Shaping a minibinder for a CoA-binding protein

Our target is a CoA-binding protein, or possibly one domain of it. The site spans the start of its chain, a helix near the far end, and the adjoining loops.

Here is the target: MSPDQVKQILLDTKTIAVVGMSSRADRPSNDVPKYLKEHGYQIVPINPNAQEILGEKAYPNLLAIPPELKIDTVQIFLRSEEVLPVVQDAIKIGAKAIWMQEGVRNEQAAVRAEEAGLLVVQDRCMRAAHRFFFAEPKK

Here is the starting design, a helical minibinder of 74 residues: MTEEEKEELDEFLRVIREKLGENANEEEVFDFFLKHLDSMDSIEDDEELSRAMRAFYRLYKKYGGKYVFDYLFR

Predicted starting complex, target first:
């Protein structure tokens, strides 16, 4: 996936479902979504053990999200072997992109998502990409 | 871009290709940069790489990605 394609996902995304989101502030799965929320993205936490994270209502899984809450990108902070079922659910709820964070890579899940017409990013930090494209230039 | 800025980008690509291989393409360079962007402190001991990464970041921010990458892979 080219830099322009990555940038376009960031531009087209409004609402991010964050799978594996932690309530602990010292985790990337909290810190990265916190950055994204601060930069204008709507965050939907997915965590079976939390009712609220960063002031947003949490849902136990993607299928529990109310259908009127449209999800553009599913961001994944899971072990690589856990990704495929999440991608299958992302397809069912009509997500447009899958974003696997650093250390998360699953080729079978990527193929399944691409076959369903979803854009796929693997092994990449969404915060780092956003900073790269949209952080204000220093003088 | 100034000639000095072009020289900085040429040096960046040379340094990155020493790490990734002579045939590293735009996507590979982008991936490498992003992986180290949040951890620039972890490469502080490699002064050449650290300097190249900071120069690239500054110029990417100044001119935008398409312009910089079009120059690098012209």
């Amino acid at each position: 996936m080219s830099p322009d394609q990555v940038k376009q996902i960031l531009l087209d995304t409004k609402t991010i479902a964050v799978v594996g989101m932690s309530s602990r502030a010292d985790r990337p799965s909290n810190d990265v979504p916190k950055y994204l929320k601060e930069h204008g993205y709507q965050i939907v936490p997915i965590n079976p053990n939390a009712q609220e994270i960063l002031g947003e209502k949490a849902y136990p899984n993607l299928l529990a999200i109310p259908p009127e809450l449209k999800i553009d990108t599913v961001q994944i902070f899971l072990r690589s072997e856990e990704v495929l079922p999440v991608v299958q659910d992302a397809i069912k709820i009509g997500a447009k992109a899958i974003w696997m964070q650093e250390g998360v890579r699953n080729e079978q899940a990527a193929v399944r998502a691409e076959e369903a017409g979803l854009l796929v990013v693997q092994d990449r930090c969404m915060r780092a990409a956003h900073r790269f494209f949209f952080a204000e230039p220093k003088k | 871009m100034t000639e000095e800025e072009k020289e900085e980008l040429d040096e960046f690509l040379r340094v990155i290709r020493e790490k990734l291989g002579e045939n590293a393409n735009e996507e590979e360079v982008f991936d490498f940069f992003l992986k180290h962007l949040d951890s620039m402190d972890s490469i502080e001991d490699d002064e050449e790489l650290s300097r190249a990464m900071r120069a690239f970041y500054r110029l990417y921010k100044k001119y935008g990605g398409k312009y910089v990458f079009d120059y690098l892979f012209r």

Every structure and binding outcome here is computed, with nothing measured. Each candidate makes one or more swaps in the binder and is compared with the template, the best design so far.

We begin with Lys35Phe, in the binder's second helix, where the lysine forms a salt bridge with the target's Asp123. Once this swap is in, predicted affinity is lower. The model cannot place the candidate reliably, but phenylalanine has no charge to offer the aspartate, which may explain the decline. The template stays.

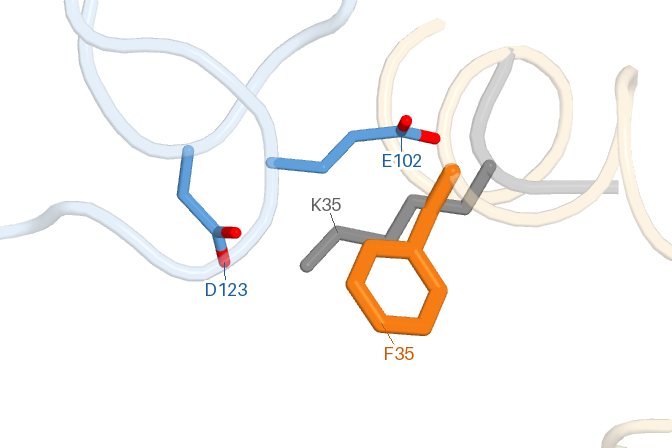
Lys35Phe near the target's Glu102 and Asp123, with the old side chain gray, the new one orange and target residues blue. In every panel, a dashed line is a polar contact in that particular model; the discussion ignores those that don't recur across predictions.

Next come Phe30Asp and Leu37Val, on the same helix. Phe30 nestles among the target's Pro3, Val6, Arg124, Phe132 and Phe133, while Leu37 touches its Ala128. The prediction flags this pair as probably looser than the template, and we drop it. Its position on the target is uncertain. A charge in that greasy pocket could be costly, though the shorter valine may also matter.

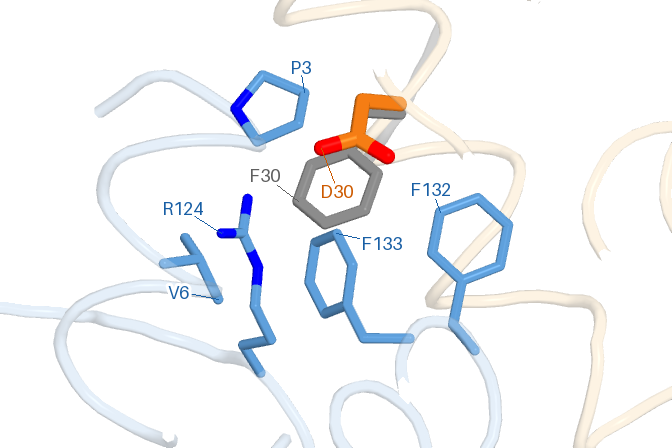
Phe30Asp, laid onto the earlier design's pose, with the target's Pro3, Val6, Arg124, Phe132 and Phe133.

Now take Leu37Ile with Ile43Asp. Leu37 rests against the target's Ala128, and Ile43 sits in a loop with no lasting target contact. In the model, these swaps probably leave the binder holding more tightly, so both enter the template. Ile37 reaches the target's Arg131 and Phe132 as well as Ala128, while Asp43 stays clear. The binder's Tyr57 also gains contact with Phe132 and hydrogen bonds to the target's backbone at Arg131 and Ala135. Isoleucine may fit better, but this pair cannot apportion the credit.

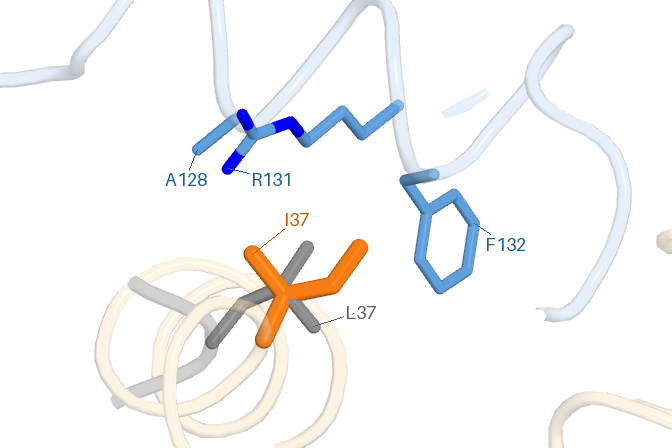
Leu37Ile with the target's Ala128, Arg131 and Phe132.

Leu34Trp changes a second-helix residue seated among the target's Arg124, Ala128, Ala129 and Phe132. Per the model, binding moves sharply downward, and we keep leucine. No dependable arrangement of the complex emerges. Tryptophan is plausibly too large for a spot so close to the target's helix.

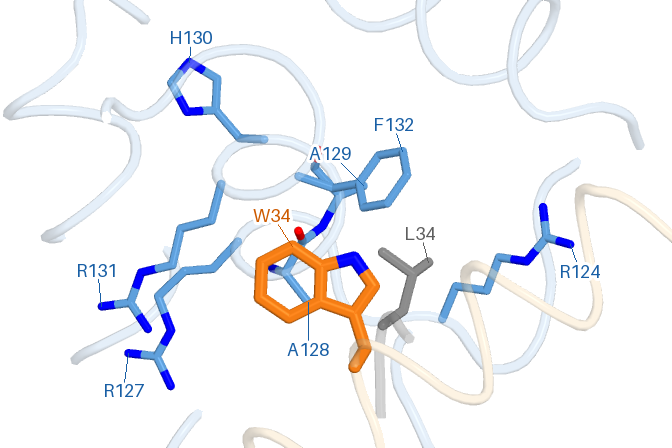
Leu34Trp, laid onto the earlier design's pose, with the target's Arg124 and Arg127 through Phe132.

In the third helix, Phe56Leu replaces a ring that touches the target's Phe132. This variant looks, computationally, like a worse binder than the template. Leucine makes no consistent target contact, suggesting that the ring's reach or shape is useful. Phe56 stays.

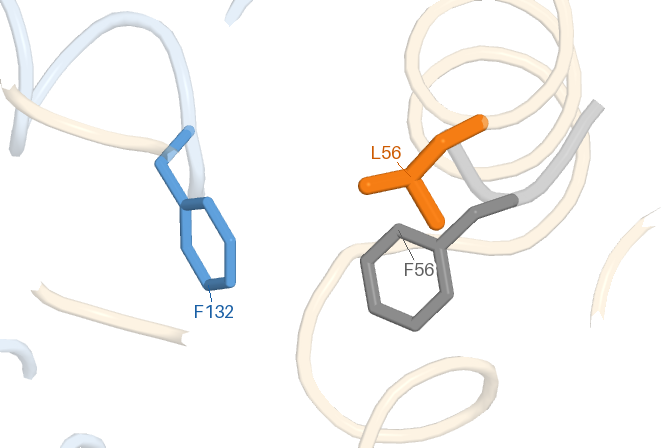
Phe56Leu with the target's Phe132.

Back in the second helix, Glu26Ala shortens a side chain lying against the target's Pro3. With alanine in place, affinity is expected to be lower. That contact disappears, as does the one between the binder's Leu34 and the target's Arg124. Glutamate's carbon stem probably helps cover the proline, and we retain it.

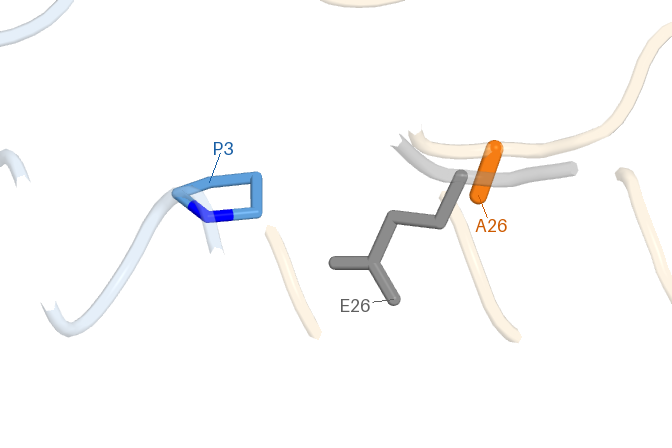
Glu26Ala with the target's Pro3.

Lys61Ile alters a third-helix lysine that touches the target's Pro137 and hydrogen bonds to its backbone at Phe132, Phe133 and Ala135. The model marks this candidate as probably looser, so the template stands. Isoleucine only grazes Phe132 and Ala135. The binder's Phe69 picks up the target's Pro3, but Leu34 loses the target's Ala128. The likely cost is the amino group, which suits the exposed carbonyls where the target's helix ends.

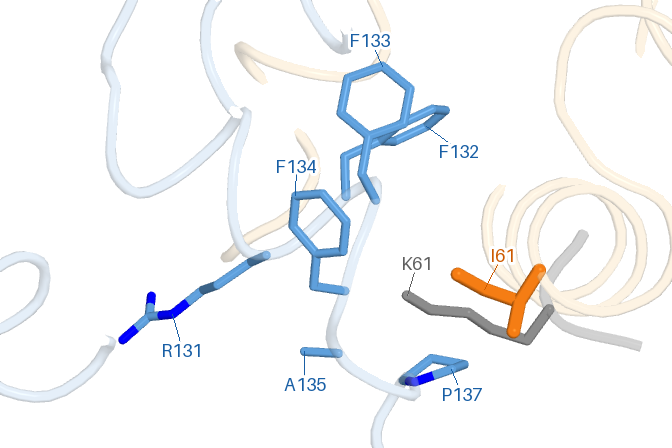
Lys61Ile with the target's Arg131 through Ala135 and Pro137.

Consider Leu13Ile with Tyr57Met. Leu13, in the first helix, has no regular target contact. Tyr57, in the third, touches the target's Phe132 and Pro137 and hydrogen bonds to its backbone at Arg131 and Ala135. Together the swaps are predicted to tighten binding, and both carry forward. Met57 keeps the nonpolar contacts without the hydrogen bonds, and Ile13 stays off the target. The binder's Leu34 loses the target's Phe132, and Lys61 loses its Phe133 and Pro137. These losses do not explain a gain, though flexible methionine may settle more comfortably.

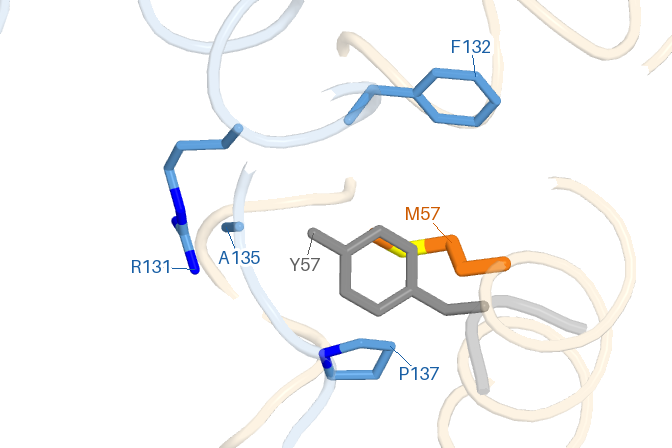
Tyr57Met with the target's Arg131, Phe132, Ala135 and Pro137.

Asp31Trp replaces the second helix's salt bridge partner for the target's Arg124. Computed binding falls steeply, and aspartate stays. Tryptophan touches the target's Val6 and Arg124, and the binder's Leu34 regains Phe132, but both Phe30 and Leu34 lose the arginine. The charge pair may hold that arginine where its binder neighbors can lean on it.

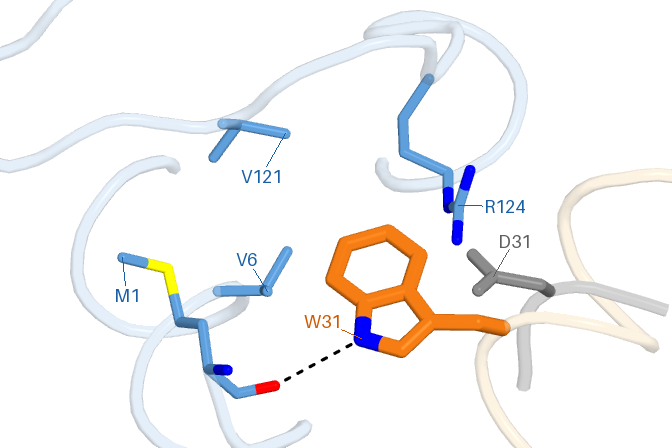
Asp31Trp with the target's Met1, Val6, Val121 and Arg124.

The next candidate combines three reversions, Ile37Leu, Asp43Ile and Met57Tyr, with Tyr60Phe. Ile37 touches the target's Ala128, Arg131 and Phe132, Met57 its Phe132 and Pro137, and third-helix Tyr60 its Phe132 and Phe133. Asp43 has no stable contact. In the prediction this looks like a much worse binder, and we discard it. Leu37 keeps only Phe132, while Tyr57 loses Pro137 but hydrogen bonds to the Arg131 backbone. Phe60 keeps its partners, Ile43 stays clear, and the binder's Asp41 loses the target's Lys138. Thinner packing may be responsible, but no single swap can be blamed.

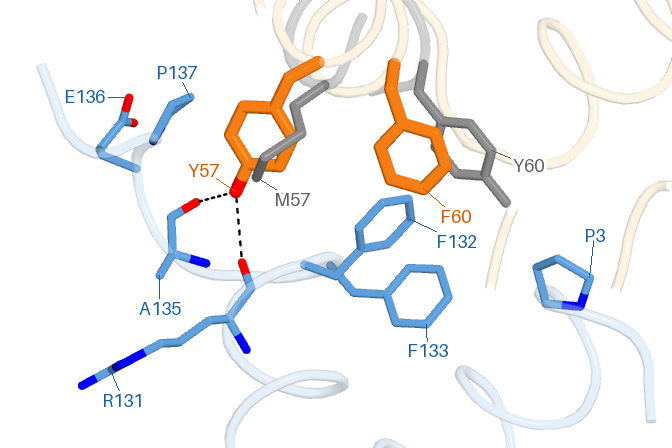
Met57Tyr and Tyr60Phe with the target's Pro3 and Arg131 through Pro137.

Glu27Ile changes a second-helix residue that hydrogen bonds to the backbone of the target's Met1. Once it is in the sequence, predicted affinity is about the same. Isoleucine touches the target's Ser2 instead, so the hydrogen bond seems replaceable. We keep the template.

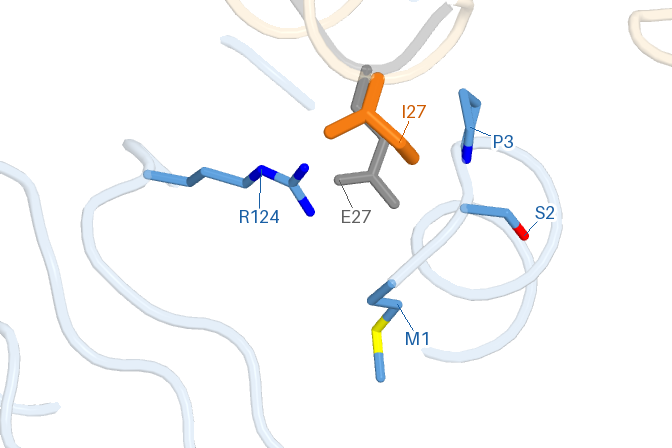
Glu27Ile with the target's Met1, Ser2, Pro3 and Arg124.

Phe33Ala removes a second-helix ring that meets the target's Phe132. The model flags it as probably tighter, and it joins the template. Alanine still touches Phe132, and the binder's Leu34 regains contact with it. Perhaps the smaller side chain lets the target's ring sit deeper.

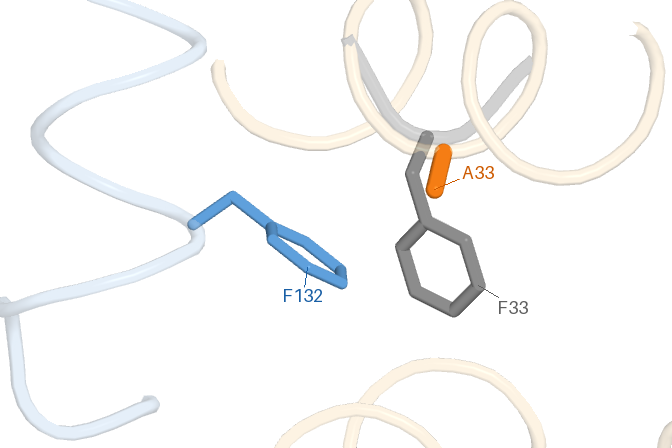
Phe33Ala with the target's Phe132.

Ile16Val trims a first-helix residue with no persistent target contact. By the computation, it probably leaves the binder gripping more tightly, so we adopt it. Valine also stays off the target, and the binder's Asp41 loses a contact with the target's Lys138. The contacts offer no explanation, though the binder's own packing may shift.

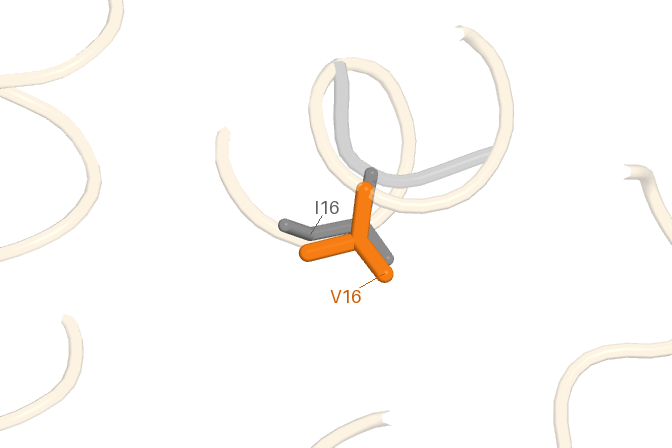
Ile16Val, with no target residue close enough to draw.

Now we combine Val15Ile in the first helix, Glu47Pro and Ser50Ala in the third, and Tyr67Glu in the fourth. None of the old residues consistently touches the target. Per the model, binding moves upward, and all four carry forward. The new residues also stay clear, but the binder's Met40 and Met57 pick up contact with the target's Pro137. The effect is presumably indirect, perhaps through a steadier fold, and belongs to the group.

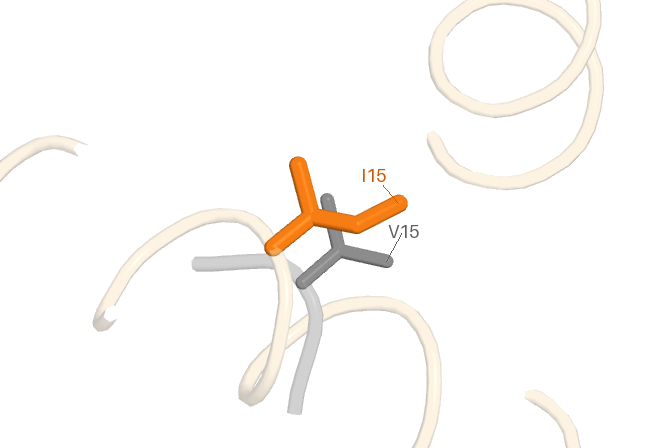
Val15Ile, with no target residue close enough to draw.

Phe30Leu, Leu34Gln, Met57Thr and Tyr60Lys come together. Phe30 fills its pocket, and Leu34 touches the target's Arg124, Ala128, Ala129 and Phe132. Met57 meets its Phe132 and Pro137, while Tyr60 touches its Phe132 and Phe133 and hydrogen bonds to its Asp4. The modelled variant looks far weaker, so the template stays. Leu30 only brushes Pro3 and Phe132, Gln34 loses Ala128, Thr57 loses Phe132, and Lys60 loses Phe133 and Asp4. Gln34 and Lys60 make new hydrogen bonds to Arg124 and the Phe132 backbone, respectively, but the binder's Glu27 and Lys61 lose theirs, and Arg54 loses a contact with the target's Lys138. Polar contacts seem a poor trade for this nonpolar packing.

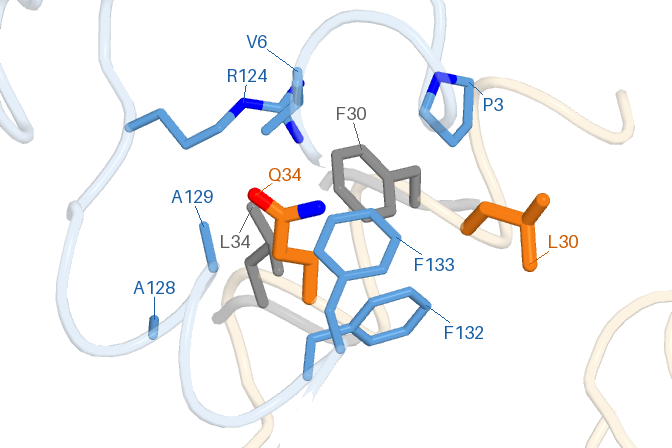
Leu34Gln and Phe30Leu with the target's Pro3, Val6, Arg124, Ala128, Ala129, Phe132 and Phe133.

Here is Ile37Leu alone, where isoleucine touches the target's Ala128, Arg131 and Phe132. With leucine restored, predicted affinity is much lower, and isoleucine stays. Leucine has the same partners, yet the binder's Glu27, Met40 and Asp41 lose contacts with the target's Met1, Pro137 and Lys138, respectively. Isoleucine's branching near the backbone may set how the whole helix sits.

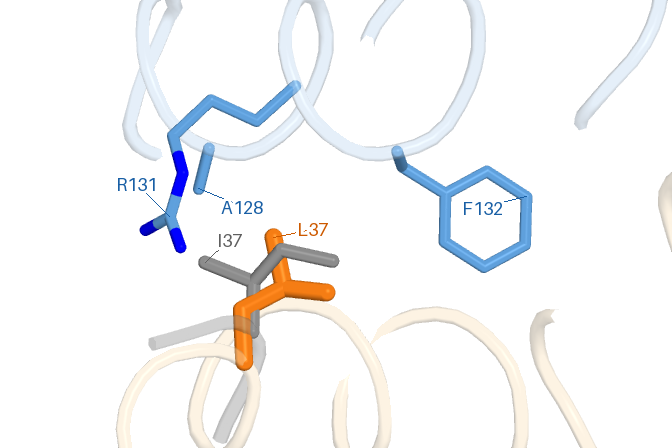
Ile37Leu with the target's Ala128, Arg131 and Phe132.

Take Phe30Leu with Phe56Glu. Phe30 touches the target's Pro3, Val6, Arg124, Phe132 and Phe133, and Phe56 its Phe132. The prediction marks this pair as probably looser, and we leave it behind. Leu30 misses Val6 and Phe133, while Glu56 still touches Phe132. The binder's Tyr60 gains contacts at the target's Pro3 and Asp4 backbone, but Asp41 loses its hydrogen bond to the target's Lys138. An underfilled pocket, a charge beside a ring, or both could be responsible.

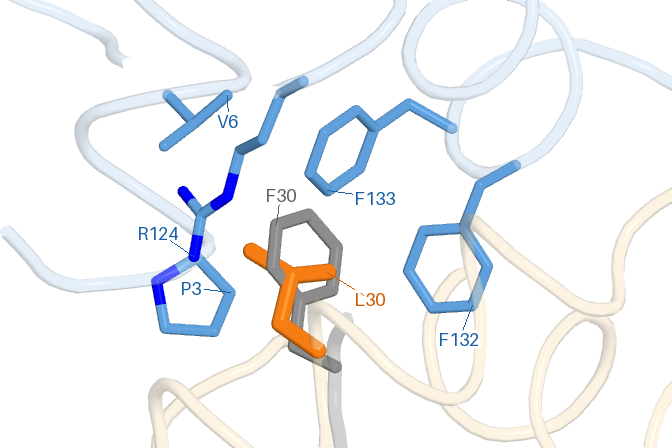
Phe30Leu with the target's Pro3, Val6, Arg124, Phe132 and Phe133.

The best design overall carries Leu13Ile, Val15Ile, Ile16Val, Phe33Ala, Leu37Ile, Ile43Asp, Glu47Pro, Ser50Ala, Tyr57Met and Tyr67Glu. It is predicted to bind far better than the start, with a confidently modelled interface.

Here is its sequence: MTEEEKEELDEFIRIVREKLGENANEEEVFDFALKHIDSMDSDEDDPELARAMRAFMRLYKKYGGKEVFDYLFR

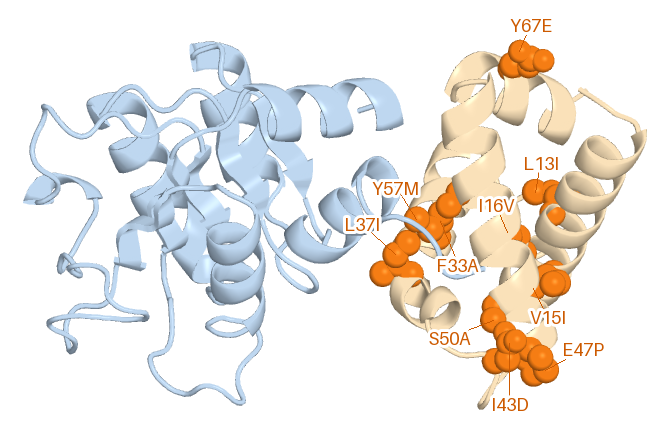
The final complex, target pale blue and binder pale orange, with side chains that differ from the start as orange spheres.

So what does this target want? The predictions favor a close nonpolar fit around its Phe132, supplied by the binder's second and third helices: rings at 30 and 56, leucine at 34, small alanine at 33 and isoleucine at 37. Met57 and Tyr60 complete that cluster, though neither is tested alone.

Around the edge, the predictions favor Asp31 facing the target's Arg124, Lys61 reaching its backbone and Glu26 covering its Pro3. Lys35 is better kept than made aromatic, while position 27 tolerates isoleucine. The binder's Asp38 and Asp41 pair with the target's Arg131, but are untested. Swaps away from the interface can also help. The predictions argue against tryptophan at 31 or 34, leucine at 37, and combinations that make the nonpolar cluster more polar.